Client: The target is a bacterial plasmid stabilization system protein: MASLRITDGFKEDLLMVESDRVFEEILHVVEMLQTVPTLGSRDLPASIRHSFGNCARKIPVGPFDLVTIYDESAEIVTVAGLIHQRAAW

The starting nanobody, numbered sequentially along its chain, is: EVQLLESGGGEVQPGGSLRLSCAASGFTIGSAFMHWYRQAPGKQREWVSTIFRDGSTLYAESVKGRFTISRDNAKNTLYLQMSSLRAEDTAVYYCARFTDYLGDPLVWGQGTLVTVKP

The predicted pose of the binder on its target:
């Protein structure tokens, strides 16, 4: 089970989610990262990969991508933020 | 199995304070994200606050600065300290956690009523 780090950036992004269903779904997925820290895809735009490194992953939840970073050596998964899928990548 | 039991509700004057408790059984409270929700008469339930496993917290704007979520892992108990209470805080308050089940992912307690009287 990995240690979970919740960033202030993610918390700010989460508060902007208007749909209660999507809000709850995001929280549920974030909780699952403790047991499945490799959840999601490394198929990210180059600009995002450069900002977060090659360990970054995305998980689609409703109209958003949840961005995570897994440091395997430290066994820490960081919840870095939410990006609207229609945003310019 | 998983059970959540809220307590500490009651009647209070505007500007007053209450502390709600949620006794958890069937799981270790510090291993889960824990949430408070509330439902006012005639309205849909509304998210109030979350405490994450790492101990960080998040609040709905309507309660930020007035409510504090906390937990005591030794007592397996979640708390909501409410202060500067207003009439719009009148609601049944529920603690909740996610479950692995599809469909309705949240498990709720039976709730505790908070009434803020003029």
């Amino acid at each position: 089970m990995a240690s979970l780090r919740i960033t202030d950036g993610f918390k700010e992004d989460l508060l902007m989610v208007e749909s209660d269903r999507v809000f709850e779904e995001i929280l549920h997925v974030v909780e699952m990262l403790q047991t499945v820290p490799t959840l999601g895809s490394r198929d990210l735009p180059a600009s995002i990969r450069h900002s977060f490194g090659n360990c970054a992953r995305k998980i689609p939840v409703g109209p958003f991508d949840l961005v995570t970073i897994y440091d395997e050596s430290a066994e820490i998964v960081t919840v870095a933020g939410l990006i609207h899928q229609r945003a310019a990548w | 199995e998983v059970q959540l039991l809220e307590s500490g509700g009651g009647e209070v004057q505007p500007g007053g304070s209450l502390r709600l408790s949620c006794a958890a059984s069937g799981f270790t409270i510090g291993s889960a994200f824990m949430h408070w929700y509330r439902q006012a008469p005639g309205k849909q339930r509304e998210w109030v606050s979350t405490i994450f496993r790492d101990g960080s917290t998040l609040y709905a704007e309507s309660v930020k600065g007035r409510f504090t979520i906390s937990r005591d892992n030794a007592k397996n108990t979640l708390y909501l300290q409410m202060s500067s209470l207003r009439a719009e805080d009148t609601a049944v308050y529920y603690c909740a956690r996610f479950t692995d089940y599809l469909g309705d992912p949240l498990v709720w307690g039976q709730g505790t009523l908070v009434t803020v009287k003029p």

Consultant: Every structure and binding change here is a computational prediction, unconfirmed by measurement.

Client: Trial 1 pairs D54M in CDR2 with F98W in CDR3. D54 hydrogen-bonds to the backbone of target I6, and F98 rests against target E24, L27 and H28. Does the pair push affinity up or down?

Consultant: Sharply down, by prediction, with no reliable pose. Methionine cannot replace that hydrogen bond and tryptophan may be too bulky, but either could be responsible.

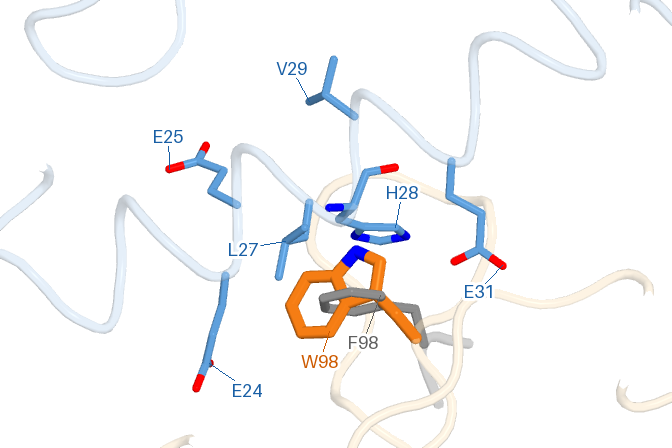
F98W overlaid on the baseline pose near target E24, L27 and H28, with the old side chain gray, the new one orange and target residues blue. Dashes in these pictures mark polar contacts in a single prediction; the text follows the consensus of the predictions, so the two can differ.

Client: Trial 2 makes S56R and L58I in CDR2. S56 grazes target I6 and K11, while L58 lies against target K11, L14 and L15. Is this neutral for binding?

Consultant: No, it's predicted to be very detrimental, and no convincing pose emerges. Arginine might repel target K11, or isoleucine might fit the helix poorly.

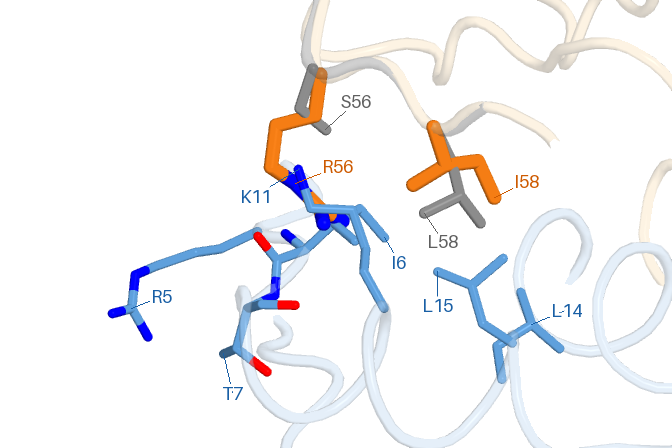
S56R and L58I overlaid on the baseline pose near target I6, K11, L14 and L15.

Client: Trial 3 combines L58I with F33Y in CDR1. F33 contacts target L4, V30 and E31, with a backbone hydrogen bond to E31. Tell me what this does to affinity.

Consultant: It lowers predicted affinity greatly, leaving the pose uncertain. The added hydroxyl may not suit a largely hydrophobic patch, though this trial cannot separate the mutations.

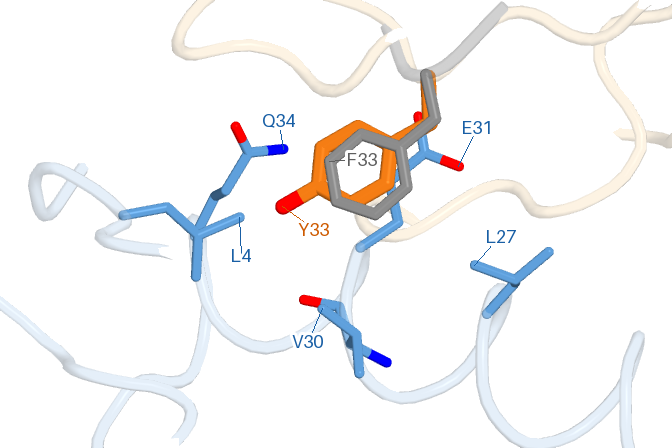
F33Y overlaid on the baseline pose near target L4, V30 and E31.

Client: Trial 4 brings A32V in CDR1 and T99G in CDR3. A32 brushes target E31, and T99 makes a backbone hydrogen bond to target H28. Is affinity left intact?

Consultant: Predicted affinity actually increases, so both mutations enter the baseline. Both contacts persist, since a backbone bond needs no side chain, although binder R45 loses its salt bridge to target E24. The contacts don't explain the gain.

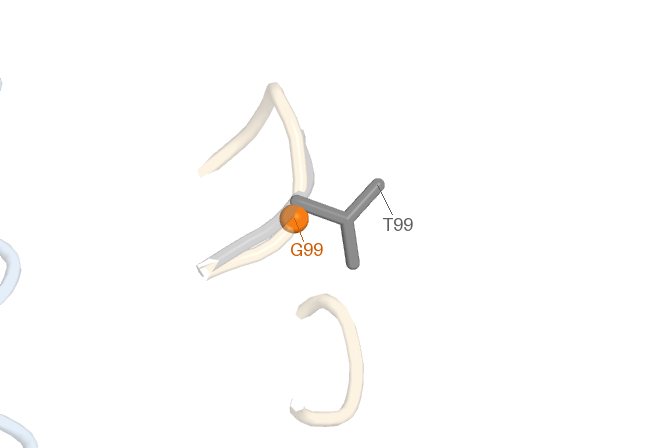
T99G, with no target residue near enough to draw.

Client: Trial 5 has F52L in CDR2 and D104E in CDR3. F52 sits against target I6, K11 and L27, while D104 has no lasting contact. Is binding lost?

Consultant: Yes, modelled binding declines steeply. L52 keeps only target I6, and E104 stays unengaged. Binder L106 gains contact with target E24, but binder W47, R53 and T57 lose interactions with target L15, Q34 and K11, respectively. Leucine probably cannot span the patch the ring covers, though D104E may contribute.

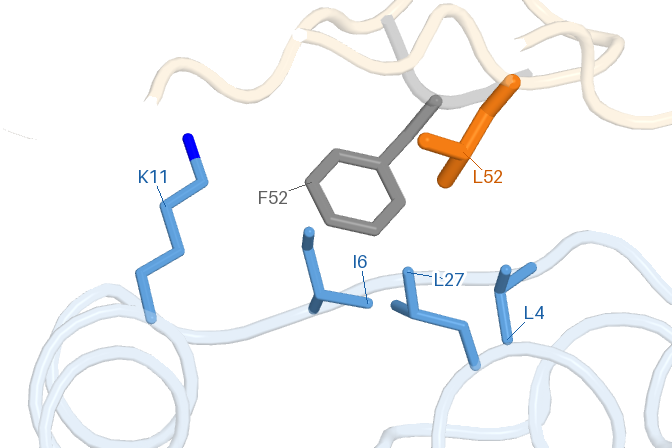
F52L beside target I6, K11 and L27.

Client: Trial 6 tests S31L in CDR1 and L102S in CDR3. S31 skims target Q34, and L102 covers target H28, V29 and M32. In your opinion, does affinity go up or down?

Consultant: Down, in the prediction. L31 still only skims the target, and S102 retains just target M32. Lost hydrophobic coverage at 102 is a plausible cause, but it isn't isolated.

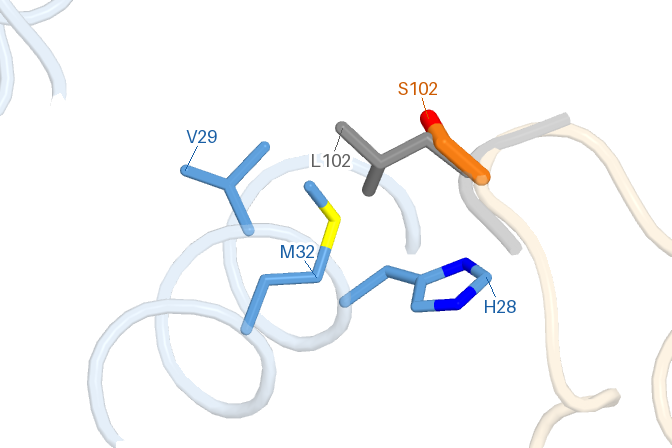
L102S beside target H28, V29 and M32.

Client: Trial 7 makes D54N, at the hydrogen bond to target I6, and L102V, over target H28, V29 and M32. Is that a neutral change?

Consultant: No, it's computed to be highly detrimental, without a dependable pose. Asparagine may accept the backbone hydrogen bond less well, or valine may fall short of the helix.

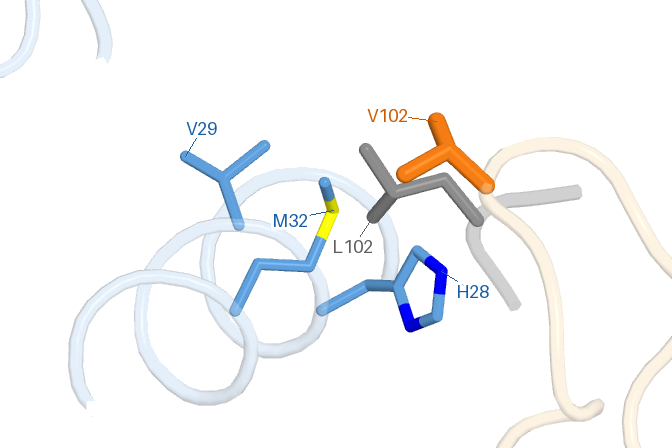
L102V beside target H28, V29 and M32.

Client: Trial 8 joins F52N with L106I in CDR3. F52 spans target I6, K11 and L27, whereas L106 hardly reaches target E24. What happens to affinity?

Consultant: Expected affinity falls a long way, and no trustworthy pose results. A small polar residue probably cannot replace the ring's packing, although L106I isn't excluded.

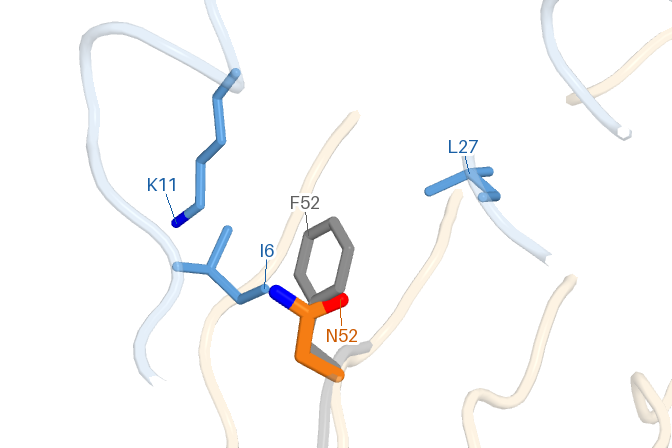
F52N overlaid on the baseline pose near target I6, K11 and L27.

Client: Trial 9 puts F98S and L102P into CDR3. In this baseline F98 meets target E24, L27, H28 and E31, and L102 meets target H28, V29 and M32. Does affinity stay intact?

Consultant: No, predicted affinity drops heavily. S98 touches target H28 and hydrogen-bonds to E31, while P102 keeps only target M32. Binder R45 regains its salt bridge, but binder T57 loses its backbone bond to target K11. The new polar contacts apparently cannot repay the lost packing.

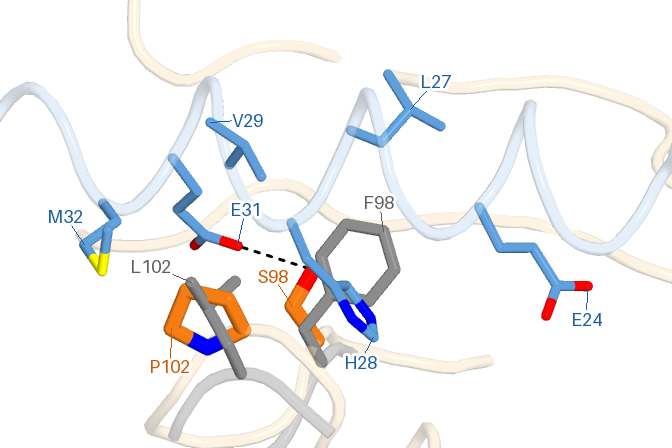
F98S and L102P beside target E24, L27, H28, E31 and M32.

Client: Trial 10 is Y59N in CDR2, where the tyrosine just brushes target L15. Is binding lost?

Consultant: No, it's predicted to be roughly preserved, and the baseline stays. N59 keeps that faint contact, and binder D54 settles against target I6. This ring seems to contribute little.

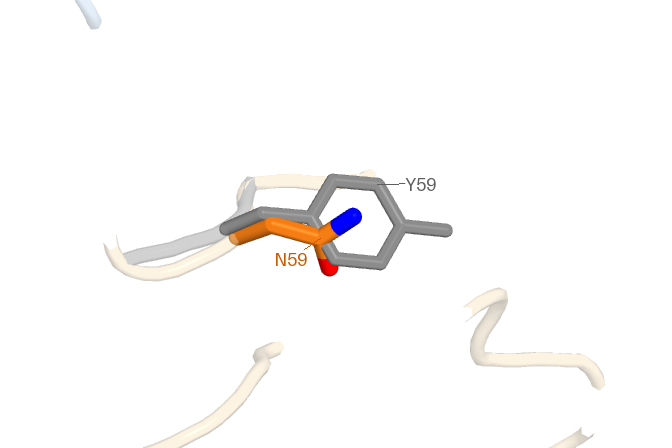
Y59N, with no target residue near enough to draw.

Client: Trial 11 is L58E, replacing the leucine against target K11, L14 and L15. Does it push affinity up or down?

Consultant: Far down, as modelled, with no credible pose. Despite the nearby lysine, burying a charge against the target's leucines is probably too costly.

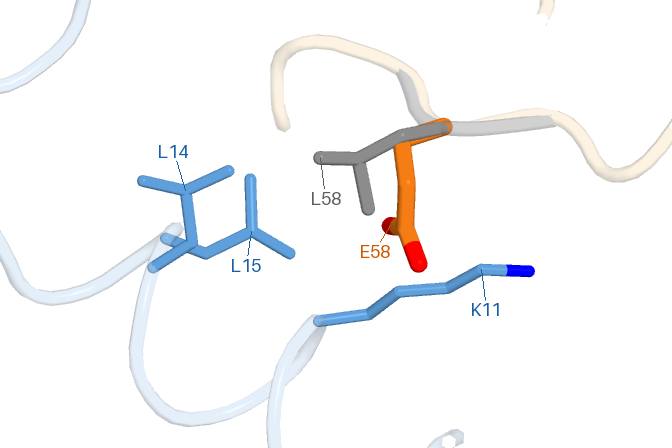
L58E overlaid on the baseline pose near target K11, L14 and L15.

Client: Trial 12 is F98N, at the ring contacting target E24, L27, H28 and E31. Is it neutral for binding?

Consultant: No, it's predicted to be severely detrimental. N98 holds no stable contact and the pose shifts, suggesting that the phenylalanine anchors CDR3 on this helix.

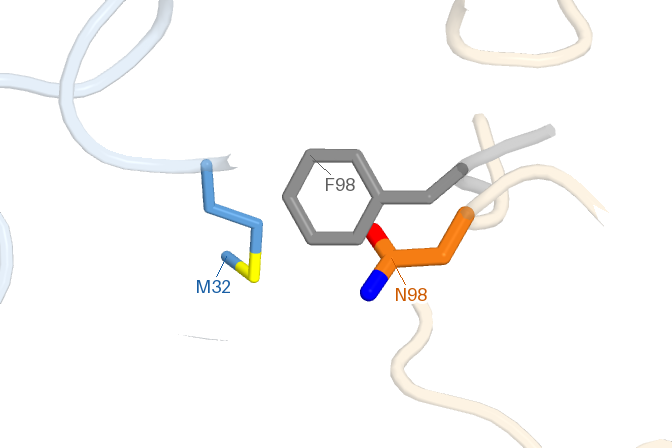
F98N, with the old binder overlaid on the new pose, near target M32.

Client: Trial 13 is D100V in CDR3, where the aspartate grazes target M32. Tell me what it does to affinity.

Consultant: It leaves computed affinity about unchanged and isn't carried forward. V100 only brushes target H28 and M32, so the position seems peripheral.

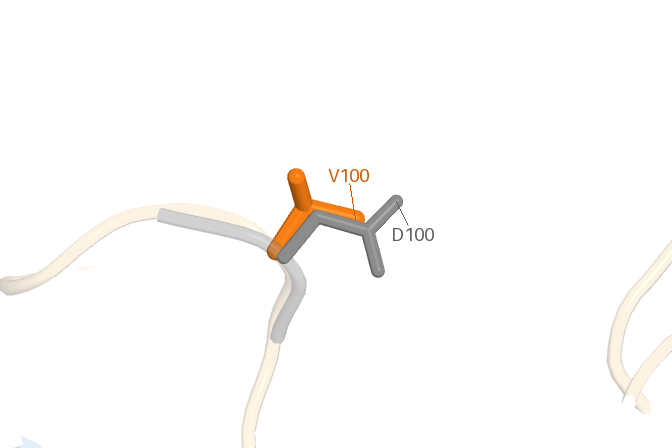
D100V, with no target residue near enough to draw.

Client: Trial 14 takes L58I alone, at the contact with target K11, L14 and L15. Does it leave affinity intact?

Consultant: Yes, predicted affinity is essentially intact, and the baseline stays. I58 keeps only target K11, and binder T57 loses its backbone bond, so staying hydrophobic may matter more than the exact contacts. This points toward S56R and F33Y in trials 2 and 3, although their baseline differs.

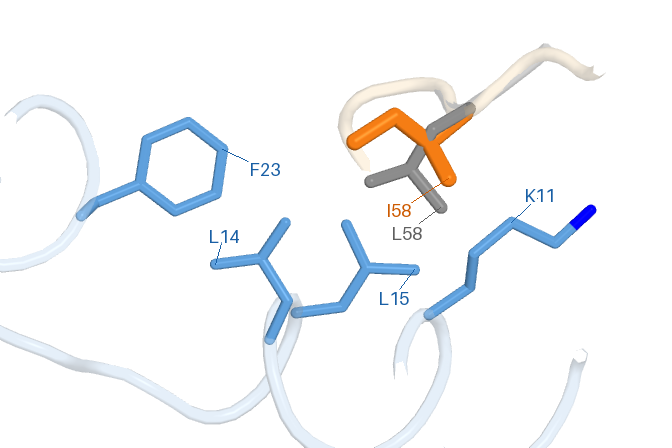
L58I beside target K11, L14, L15 and F23.

Client: Trial 15 is R53T in CDR2. R53 leans on target M1 and Q34 and hydrogen-bonds to Q34. Is binding lost?

Consultant: No, a large gain is predicted, and R53T joins the baseline. T53 gives up target M1 but keeps both interactions with Q34. Binder S31 adds a backbone bond to target Q34, binder D54 packs against target I6, and the salt bridge from binder R45 returns. The shorter side chain may let the loops seat more closely.

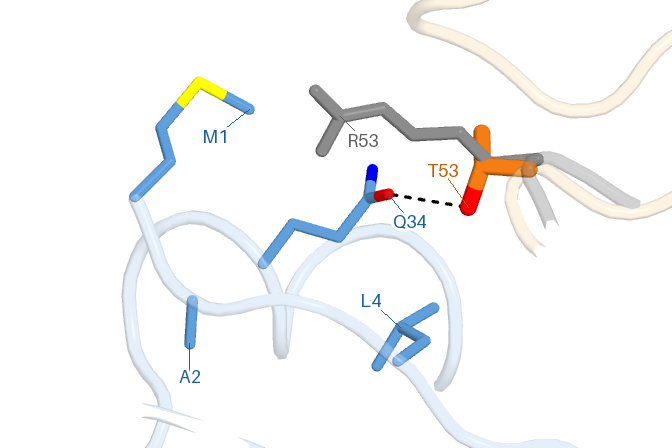
R53T beside target M1, L4 and Q34.

Client: Trial 16 is F52Y, adding a hydroxyl to the ring against target I6, K11 and L27. Does affinity move up or down?

Consultant: Down, by prediction. Y52 keeps those contacts and binder F33 gains target L27, but binder R45 loses its salt bridge. The hydroxyl may sit awkwardly in this mostly nonpolar site.

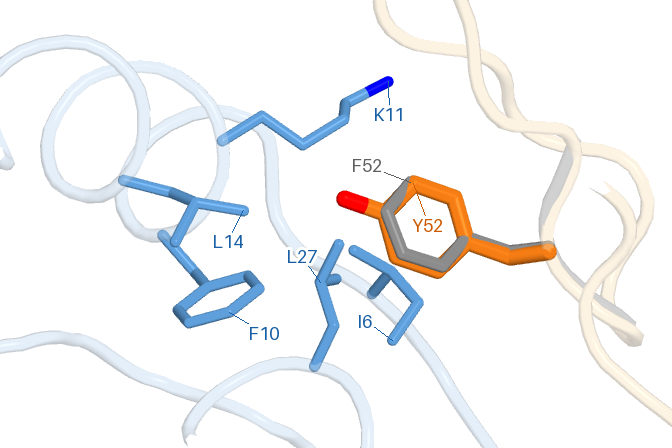
F52Y beside target I6, K11 and L27.

Client: Trial 17 combines F52Y, at that same site, with L106I, where the leucine skims target E24. Is the pair neutral?

Consultant: No, it's predicted to be strongly detrimental. Y52 holds target I6 and L27 but loses K11, I106 remains marginal, and binder S31 loses its bond to target Q34. L106I may compound the tyrosine's cost, though its contacts don't show how.

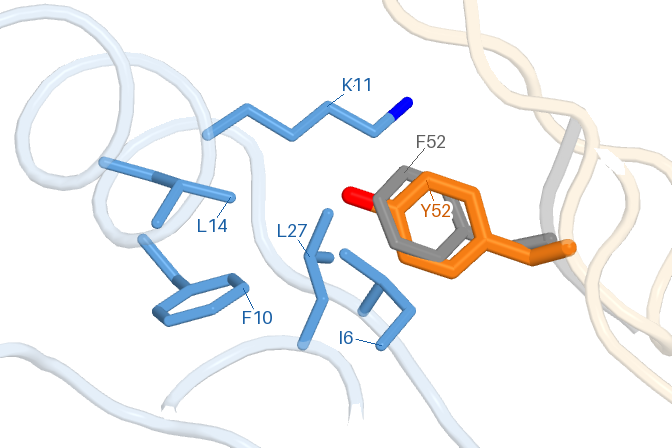
F52Y near target I6, F10, K11, L14 and L27.

Client: Trial 18 makes T53I and S56V in CDR2. T53 touches and hydrogen-bonds to target Q34, and S56 grazes target I6 and K11. What does this do to affinity?

Consultant: It lowers modelled affinity greatly. I53 still touches target Q34 but loses the hydrogen bond, as does binder S31. V56 now presses on target I6 and K11, while binder F52 and D54 lose packing there. Valine may crowd its neighbors, or the lost bonds may matter more.

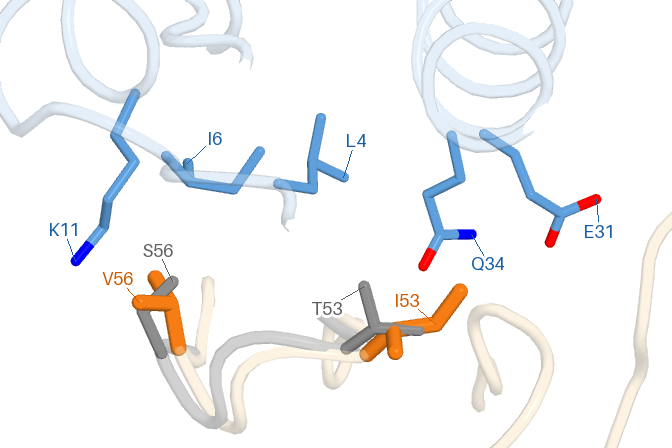
T53I and S56V beside target I6, K11 and Q34.

Client: Which design ranks best overall?

Consultant: The trial 15 design, carrying A32V, R53T and T99G, is predicted to bind far better than the start: EVQLLESGGGEVQPGGSLRLSCAASGFTIGSVFMHWYRQAPGKQREWVSTIFTDGSTLYAESVKGRFTISRDNAKNTLYLQMSSLRAEDTAVYYCARFGDYLGDPLVWGQGTLVTVKP

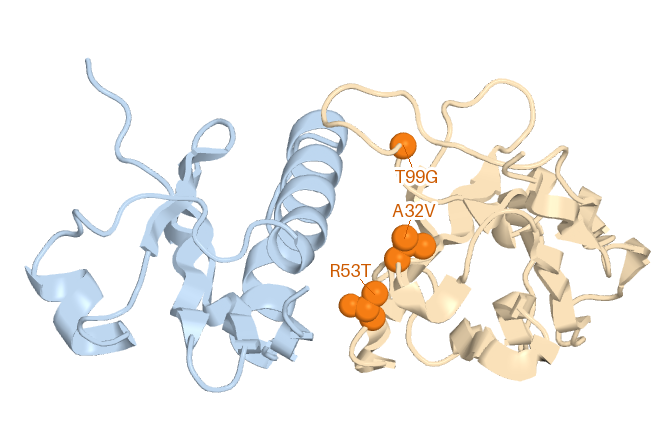
The final complex, with the target pale blue, the binder pale orange and the side chains changed by A32V, R53T and T99G as orange spheres.

Client: What does this target want from a binder?

Consultant: The predictions favor a hydrophobic core, with phenylalanine at binder position 52 against target I6, K11 and L27, and at 98 against target E24, L27 and H28. Binder position 58 suits leucine or isoleucine. Binder F33 and L102 also look worth keeping, on evidence from paired mutations, and V32 with G99 is favored as a pair.

Around that core, they favor a small hydrogen-bonding residue at binder position 53 for target Q34, and probably aspartate at 54 for the backbone of target I6. The binder's framework adds Y37 and R45 against target E24, and W47 against target L15 and F23, though no trial varies them. The predictions argue against shrinking the rings at binder positions 52 and 98, adding a hydroxyl at 52 or a negative charge at 58, and, less certainly, tyrosine at 33 or extra bulk at 56.